Engineer: What surface of the target does this binder cover?

Analyst: The target is ThiamineS protein from Euryarchaeota, possibly just one domain of it. The nanobody covers a largely hydrophobic patch of strands and loops, bordered by charged residues, and runs along the C-terminal strand. Every structure and binding outcome here is a computer prediction rather than a measurement.

Engineer: The target sequence is: MQVILPDRSIRVLPPEPVRIEDLVISLGFLPTGVIVTRNGIIVPEDEEAGGDDELRIIQVSHGG

The starting nanobody is: QVQLVESGGGLVQAGGSLRLSCAASGFTFDGRYMYWYRQAPGKEREWVAAIDVEIGITRYADSVKGRFTISRDNAKNTVYLQMNSLKPEDTAVYYCNVIEMLDEFTGVSYWGQGTQVTVSA

A model of the two together, with the target as the first chain:
């Protein structure tokens, strides 16, 4: 499993399924401060990722 | 400046339908990812539906799949949630969330104030 971070660096993680919320926290991000894509498709934090998935973390700030 | 306004909530009997709207009040708004969340009393806010308007892909929580449809009006920055076959468990405040991208890895998140949906047995 590959994770592309907002700084464009790549983390290679074990293929075992993990909740996206837990994964995001383990990488040092707040779940409410990011959105995640899995293989180019948006996924909510309560879904899982694993295997050979490619994840991308997009950092968001609050507007207004 | 972008402001989001949800509307279309109300009281409805189980089995009924409602259509929620989320409209931007700013004229230079261009969101890419649009979401509906809901929060019932005493519970954490949960994701309900999402759309990536650039590639036209929609996603739904398992609890609403087949009953709810997210869509948008291409001529307006308005997002809809069509809710059919409503259940008392759908009772919540529904929030619209829109992400405007700054670049490939960063964006700005805007939230509405919420609209109440109450489904009576």
């Amino acid at each position: 499993m590959q994770v592309i971070l907002p700084d464009r660096s790549i983390r290679v993680l074990p293929p075992e399924p993990v909740r996206i919320e837990d994964l995001v926290i383990s990488l040092g991000f707040l779940p409410t401060g990011v959105i995640v894509t899995r293989n180019g498709i948006i996924v909510p934090e309560d879904e899982e990722a694993g295997g050979d998935d490619e994840l991308r973390i997009i950092q968001v700030s609050h507007g207004g | 400046q972008v402001q989001l306004v949800e509307s279309g909530g109300g009281l409805v009997q189980a089995g009924g339908s409602l259509r929620l709207s989320c409209a931007a009040s700013g004229f230079t708004f261009d969101g890419r990812y649009m979401y509906w969340y809901r929060q019932a009393p005493g519970k954490e806010r949960e994701w309900v539906a999402a759309i990536d308007v650039e590639i036209g892909i929609t996603r739904y929580a398992d609890s609403v799949k087949g009953r709810f449809t997210i869509s948008r009006d291409n001529a307006k920055n308005t997002v809809y949630l069509q809710m059919n076959s409503l259940k008392p468990e759908d009772t919540a405040v529904y929030y619209c969330n829109v992400i405007e991208m700054l670049d490939e890895f960063t964006g700005v998140s805007y939230w509405g104030q919420g609209t109440q949906v109450t489904v009576s047995a």

Numbering is sequential along each chain, with no antibody scheme. I'm worried the binder mutation p.Ile55Gly might wreck binding. Should I be?

Analyst: Yes, predicted binding worsens sharply. Ile55, in CDR2, only grazes target Gly40 and Ile41, yet with glycine no reliable pose emerges. Such light contact hardly explains the loss; glycine may make the loop too flexible.

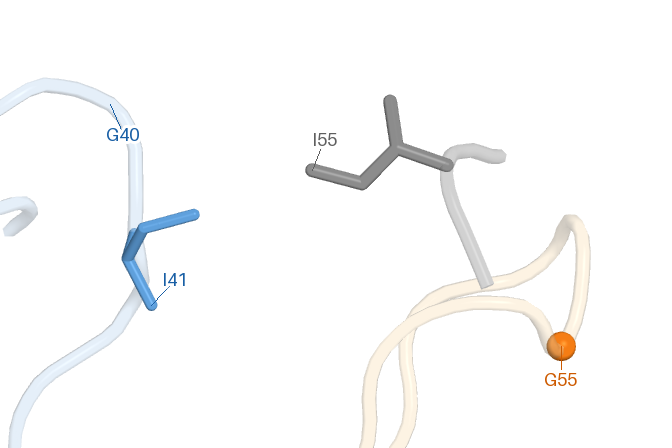
Close-up of p.Ile55Gly overlaid on the earlier pose, with the old side chain gray, the new residue orange and target Gly40 and Ile41 blue. Only one of the repeated predictions is pictured each time, with dashes for its possible hydrogen bonds; some don't hold up in repeat predictions, and the text doesn't count them.

Engineer: Would p.Arg59Asp strengthen the binder's grip?

Analyst: No, the modelled grip is far weaker, with no dependable pose. Arg59, in CDR2, forms a salt bridge with target Glu47 and hydrogen-bonds to the target's Ile42 backbone, despite lying near target Arg38. Aspartate is shorter and probably repels Glu47.

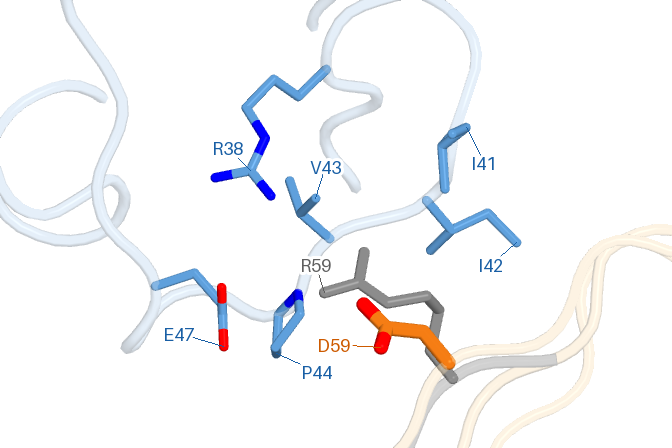
Close-up of p.Arg59Asp with target Arg38, Ile42 and Glu47.

Engineer: Assume p.Arg59His were introduced. Is binding predicted to drop?

Analyst: Yes, it is predicted to drop, though less steeply. Histidine hydrogen-bonds to target Glu47 but loses the salt bridge and the backbone bond. The site appears to favor a long, positive side chain, and the starting design remains the running best.

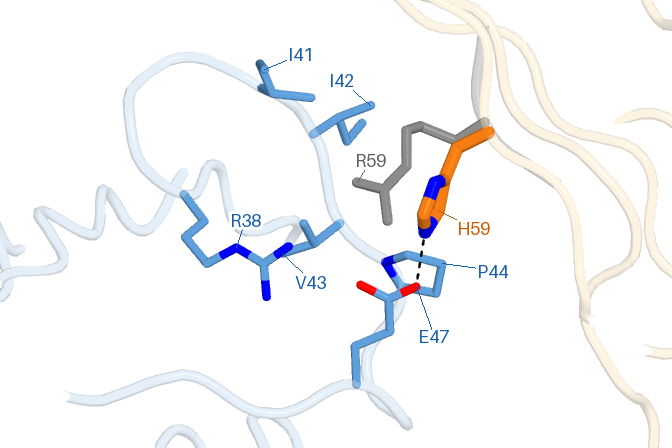
Close-up of p.Arg59His with target Arg38, Ile42 and Glu47.

Engineer: Hypothetically, would p.Phe105Leu make binding worse or better?

Analyst: Better, by prediction, so it becomes the running best. Phe105, in CDR3, rests against target Ile4, Pro6, Arg8 and Arg56. Leucine gives up the Arg56 packing but keeps the rest, along with a backbone hydrogen bond to target Gln59. The smaller hydrophobic side chain may fit more comfortably.

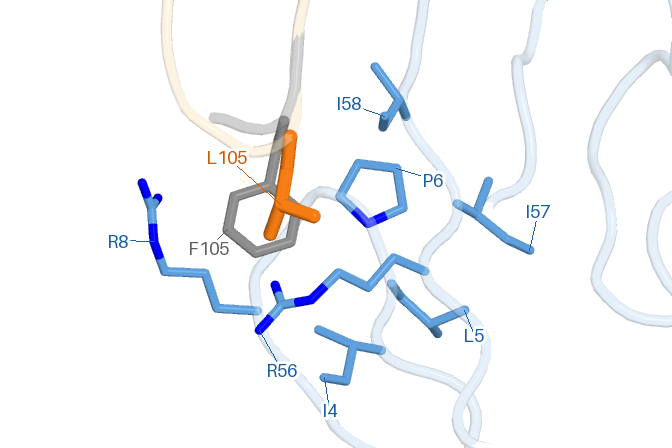
Close-up of p.Phe105Leu with target Ile4, Pro6, Arg8 and Arg56.

Engineer: Would p.Ala50Pro/p.Gly107Ser/p.Ser109Pro be a gain or a loss?

Analyst: A large predicted loss, with no trustworthy pose. Ala50, in CDR2, just brushes target Ile42. In CDR3, Gly107 pairs backbone to backbone with target Gln59 and Ser61, as Ser109 does with target Ser61 and Gly63. Proline lacks an amide hydrogen and could break that pairing, but no mutation can be singled out.

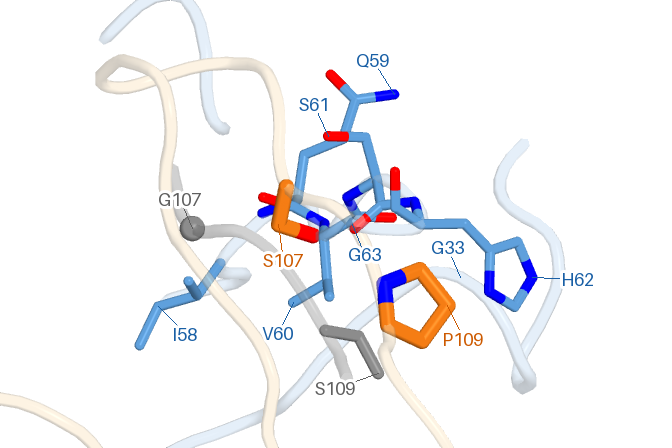
Close-up of p.Gly107Ser/p.Ser109Pro overlaid on the earlier pose, with target Gln59, Ser61 and Gly63.

Engineer: I'm worried about p.Asp52Trp/p.Glu104Asp/p.Leu105Val. Should I be?

Analyst: Yes, predicted binding is much worse, and the pose becomes uncertain. Asp52, in CDR2, skims target Ile42, while CDR3's Glu104 forms a salt bridge with target Arg8 and Leu105 lies against target Ile4, Pro6 and Arg8. Tryptophan might crowd the interface, or the shorter CDR3 side chains might fall short of their partners.

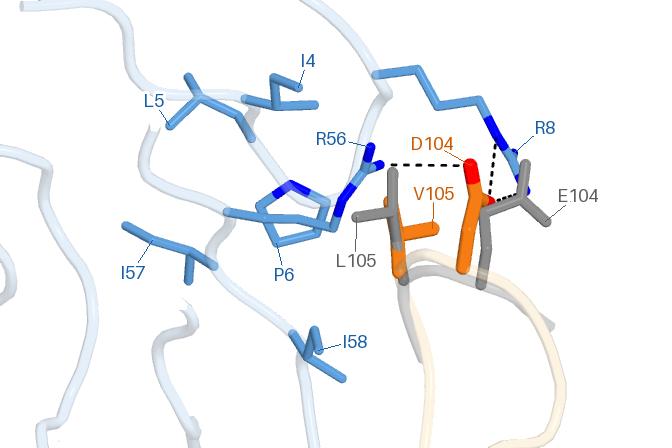
Close-up of p.Glu104Asp/p.Leu105Val with target Ile4, Pro6, Arg8 and Arg56.

Engineer: Would p.Thr106His tighten the grip?

Analyst: Yes, the computed grip strengthens, and it joins Leu105 in the running best. Thr106, in CDR3, lightly touches target Ile58 and Gln59. Histidine adds only a glancing contact with target Pro6, so the contacts leave the gain largely unexplained.

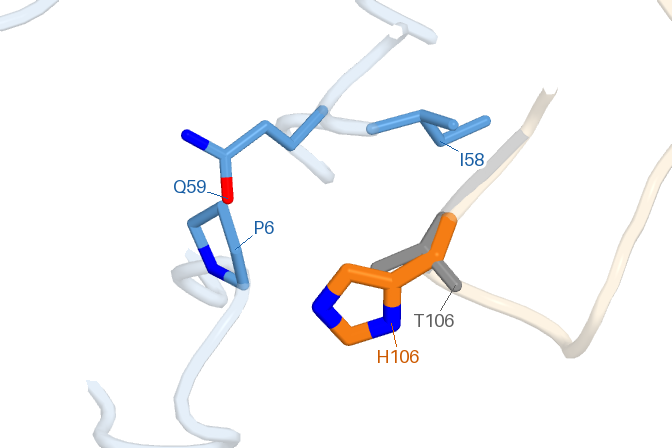
Close-up of p.Thr106His with target Pro6, Ile58 and Gln59.

Engineer: Assume p.Tyr110Phe were introduced. Does predicted binding drop?

Analyst: No, it is predicted to stay about level, and the running best is unchanged. Either ring at this CDR3 position sits against target Gly63, so the hydroxyl seems dispensable.

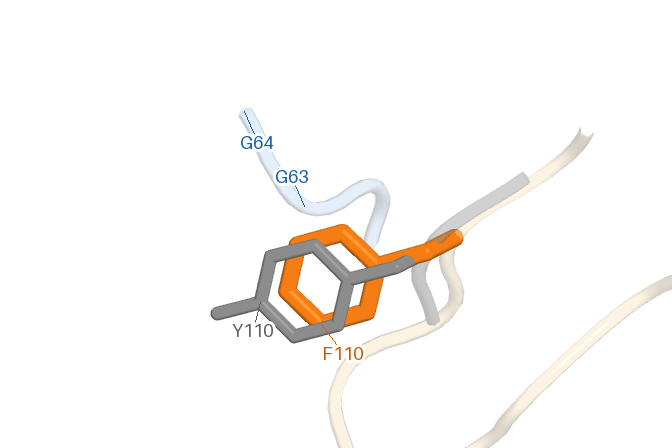
Close-up of p.Tyr110Phe with target Gly63 and Gly64.

Engineer: Would p.Ala50Ile/p.Arg59Lys/p.Tyr110Phe make this binder worse or better?

Analyst: Better in the predictions, and all three enter the running best. Where alanine scarcely reaches target Ile42, Ile50 nestles against both Ile42 and Pro44. Lys59 loses arginine's packing on target Ile42 but keeps the backbone bond and the salt bridge to target Glu47. Phe110 still meets target Gly63.

Elsewhere, the binder's framework Trp47 gains a hydrogen bond to target Asp46, and binder Tyr33 leaves target Ile58. Since p.Tyr110Phe alone is neutral, the gain probably comes from position 50, 59 or both.

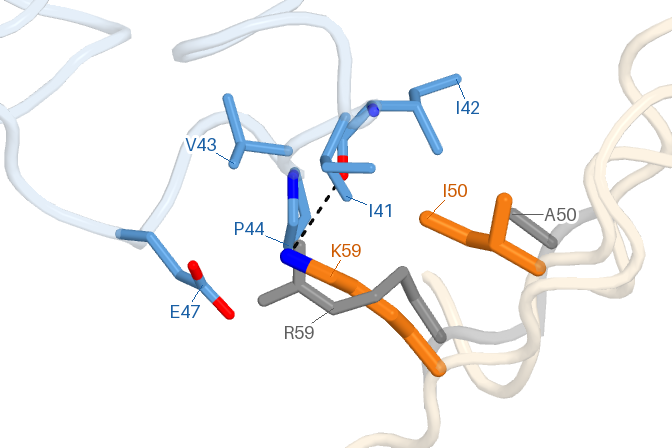
Close-up of p.Ala50Ile/p.Arg59Lys with target Ile42, Pro44 and Glu47.

Engineer: Is p.Glu104Phe/p.His106Ile/p.Ser109Gln a gain or a loss?

Analyst: A predicted loss. In the running best, Glu104's salt bridge is with target Arg56; phenylalanine trades it for packing and a backbone hydrogen bond. Binder Arg32 also ends up near that arginine. Ile106 keeps histidine's faint contacts, while Gln109 retains the backbone pairing and adds contacts with target Thr32 and Val60. Poorer charge matching may outweigh those additions, though the mutations aren't separated.

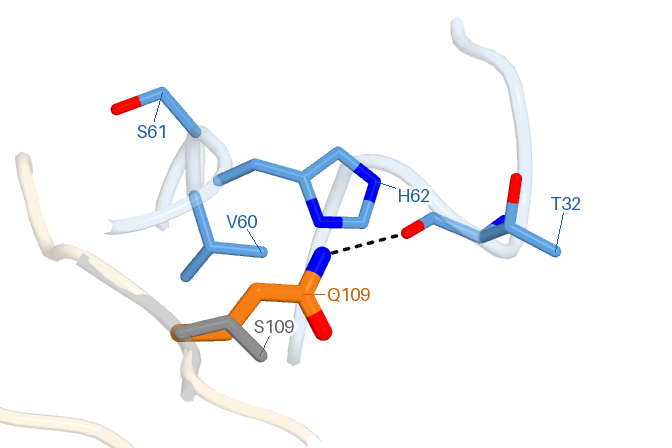
Close-up of p.Ser109Gln with target Thr32, Val60, Ser61 and His62.

Engineer: On the current running best, should I worry about p.Ile55Gly?

Analyst: Yes, predicted binding again falls steeply. Isoleucine's light touch on target Gly40 and Ile41 disappears, and the interface shifts. Binder Tyr33, Trp47 and Ile50 lose their contacts with target Ile35, Asp46 and Pro44, respectively. Binder Lys59 moves against Pro44, and binder Asp62 approaches the like-charged Asp46. This suggests Ile55 helps hold CDR2 in shape.

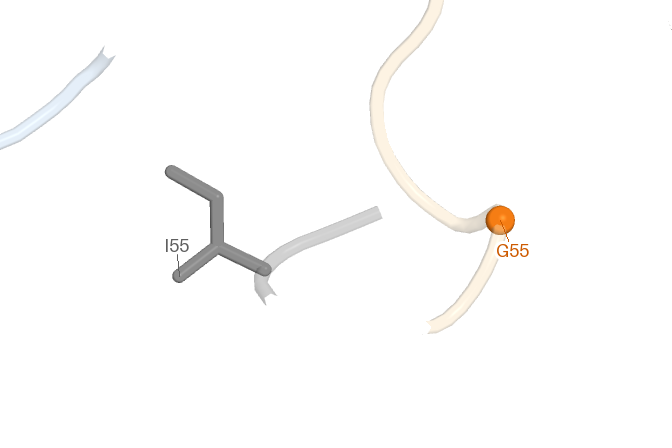
Close-up of p.Ile55Gly with the old binder overlaid on the new pose and no target residue near enough to draw.

Engineer: Would p.His106Met strengthen the grip?

Analyst: No, the predicted grip weakens. Methionine presses more closely on target Gln59 but loses histidine's slight contacts with target Pro6 and Ile58. Closer packing alone doesn't seem to help here.

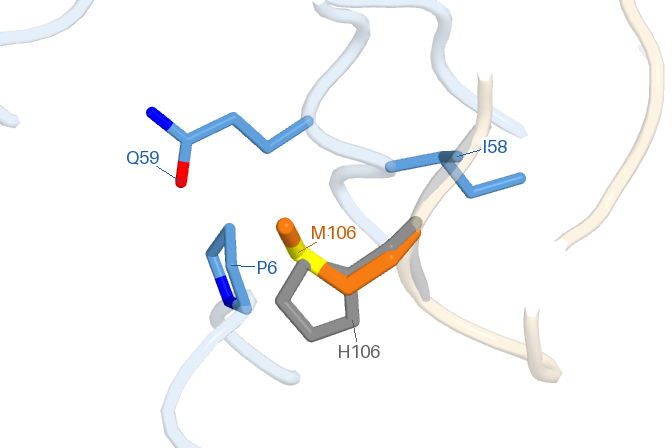
Close-up of p.His106Met with target Pro6, Ile58 and Gln59.

Engineer: Assume p.His106Glu instead. Is a drop expected?

Analyst: Yes, binding is expected to drop. Glutamate brushes target Ile58 and Gln59, misses Pro6 and forms no salt bridge. Threonine, methionine and glutamate all lack the Pro6 contact, so histidine's ring may suit this spot, though the evidence is thin.

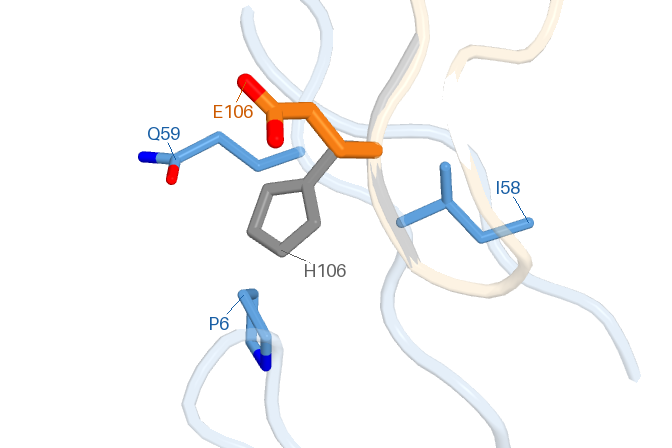
Close-up of p.His106Glu with target Pro6, Ile58 and Gln59.

Engineer: Hypothetically, is binding worse or better with p.Ser109Trp?

Analyst: Worse, as modelled. Tryptophan keeps serine's backbone bonds and adds packing against target Thr32, Val60 and His62, while binder Val108 reaches target Gly63. The extra contacts don't explain a loss; perhaps the bulk strains the strand pairing.

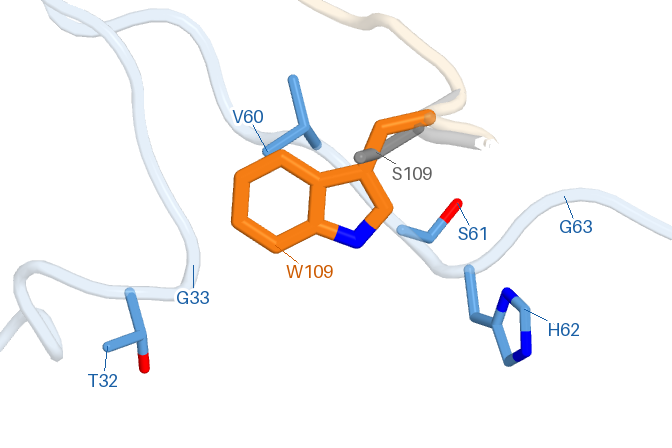
Close-up of p.Ser109Trp with target Thr32, Val60, His62 and Gly63.

Engineer: Would p.Tyr33Glu be a gain or a loss?

Analyst: A heavy predicted loss. Tyr33, in CDR1, covers target Ile35 and Ile42, whereas glutamate reaches only Ile42. Binder Trp47 loses its bond to target Asp46, although binder Trp111 gains contact with target His62. Placing a charge on this hydrophobic patch is probably costly.

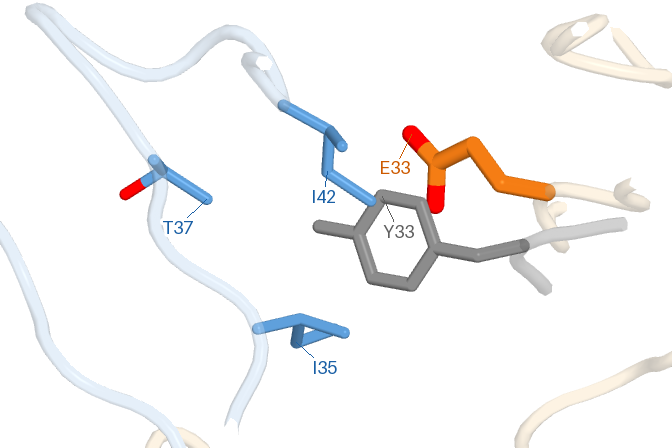
Close-up of p.Tyr33Glu with target Ile35, Thr37 and Ile42.

Engineer: I'm worried p.Ile99Pro might wreck binding. Should I be?

Analyst: Yes, predicted binding is far poorer, and no convincing pose remains. Ile99, at the base of CDR3, leans on target Ile35. Proline probably both reduces that packing and distorts the backbone leading into the loop.

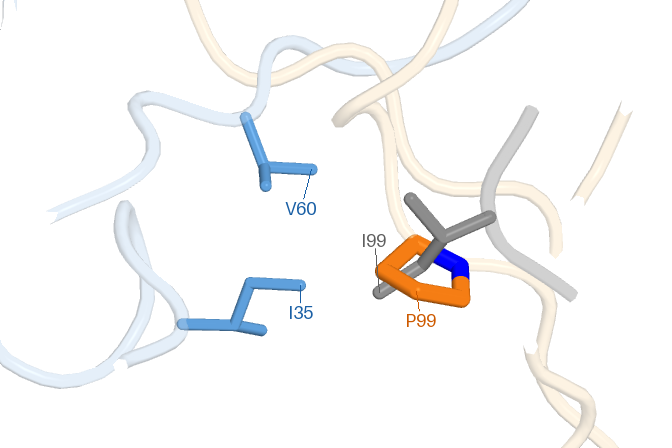
Close-up of p.Ile99Pro overlaid on the earlier pose, with target Ile35 and Val60.

Engineer: Which design is best overall?

Analyst: The variant carrying p.Ala50Ile/p.Arg59Lys/p.Phe105Leu/p.Thr106His/p.Tyr110Phe, which has a confidently modelled interface and is predicted to bind far better than the start. Its sequence is: QVQLVESGGGLVQAGGSLRLSCAASGFTFDGRYMYWYRQAPGKEREWVAIIDVEIGITKYADSVKGRFTISRDNAKNTVYLQMNSLKPEDTAVYYCNVIEMLDELHGVSFWGQGTQVTVSA

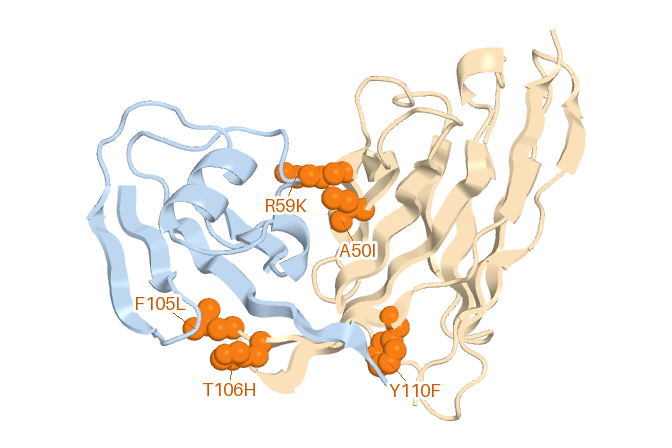
The whole final complex, with the target pale blue, the binder pale orange and side chains that differ from the start as orange spheres.

Engineer: What does this target want from a binder?

Analyst: The predictions favor hydrophobic cover for target Ile35, Ile41, Ile42, Pro44 and Ile58, supplied by binder Tyr33, Tyr35, Trp47, Ile50, Ile57, Ile99 and Met101. Around that patch, they favor a long, positive side chain at binder position 59 facing target Glu47, and probably glutamate at 104 facing target Arg56.

In CDR3, they favor leucine at 105, histidine at 106 and either aromatic ring at 110, with small residues at 107 and 109 pairing their backbones with the target's C-terminal strand. On the binder, they argue against glycine at 55, acidic residues at 33, 59 or 106, proline at 99, and tryptophan at 109, even though it adds contact.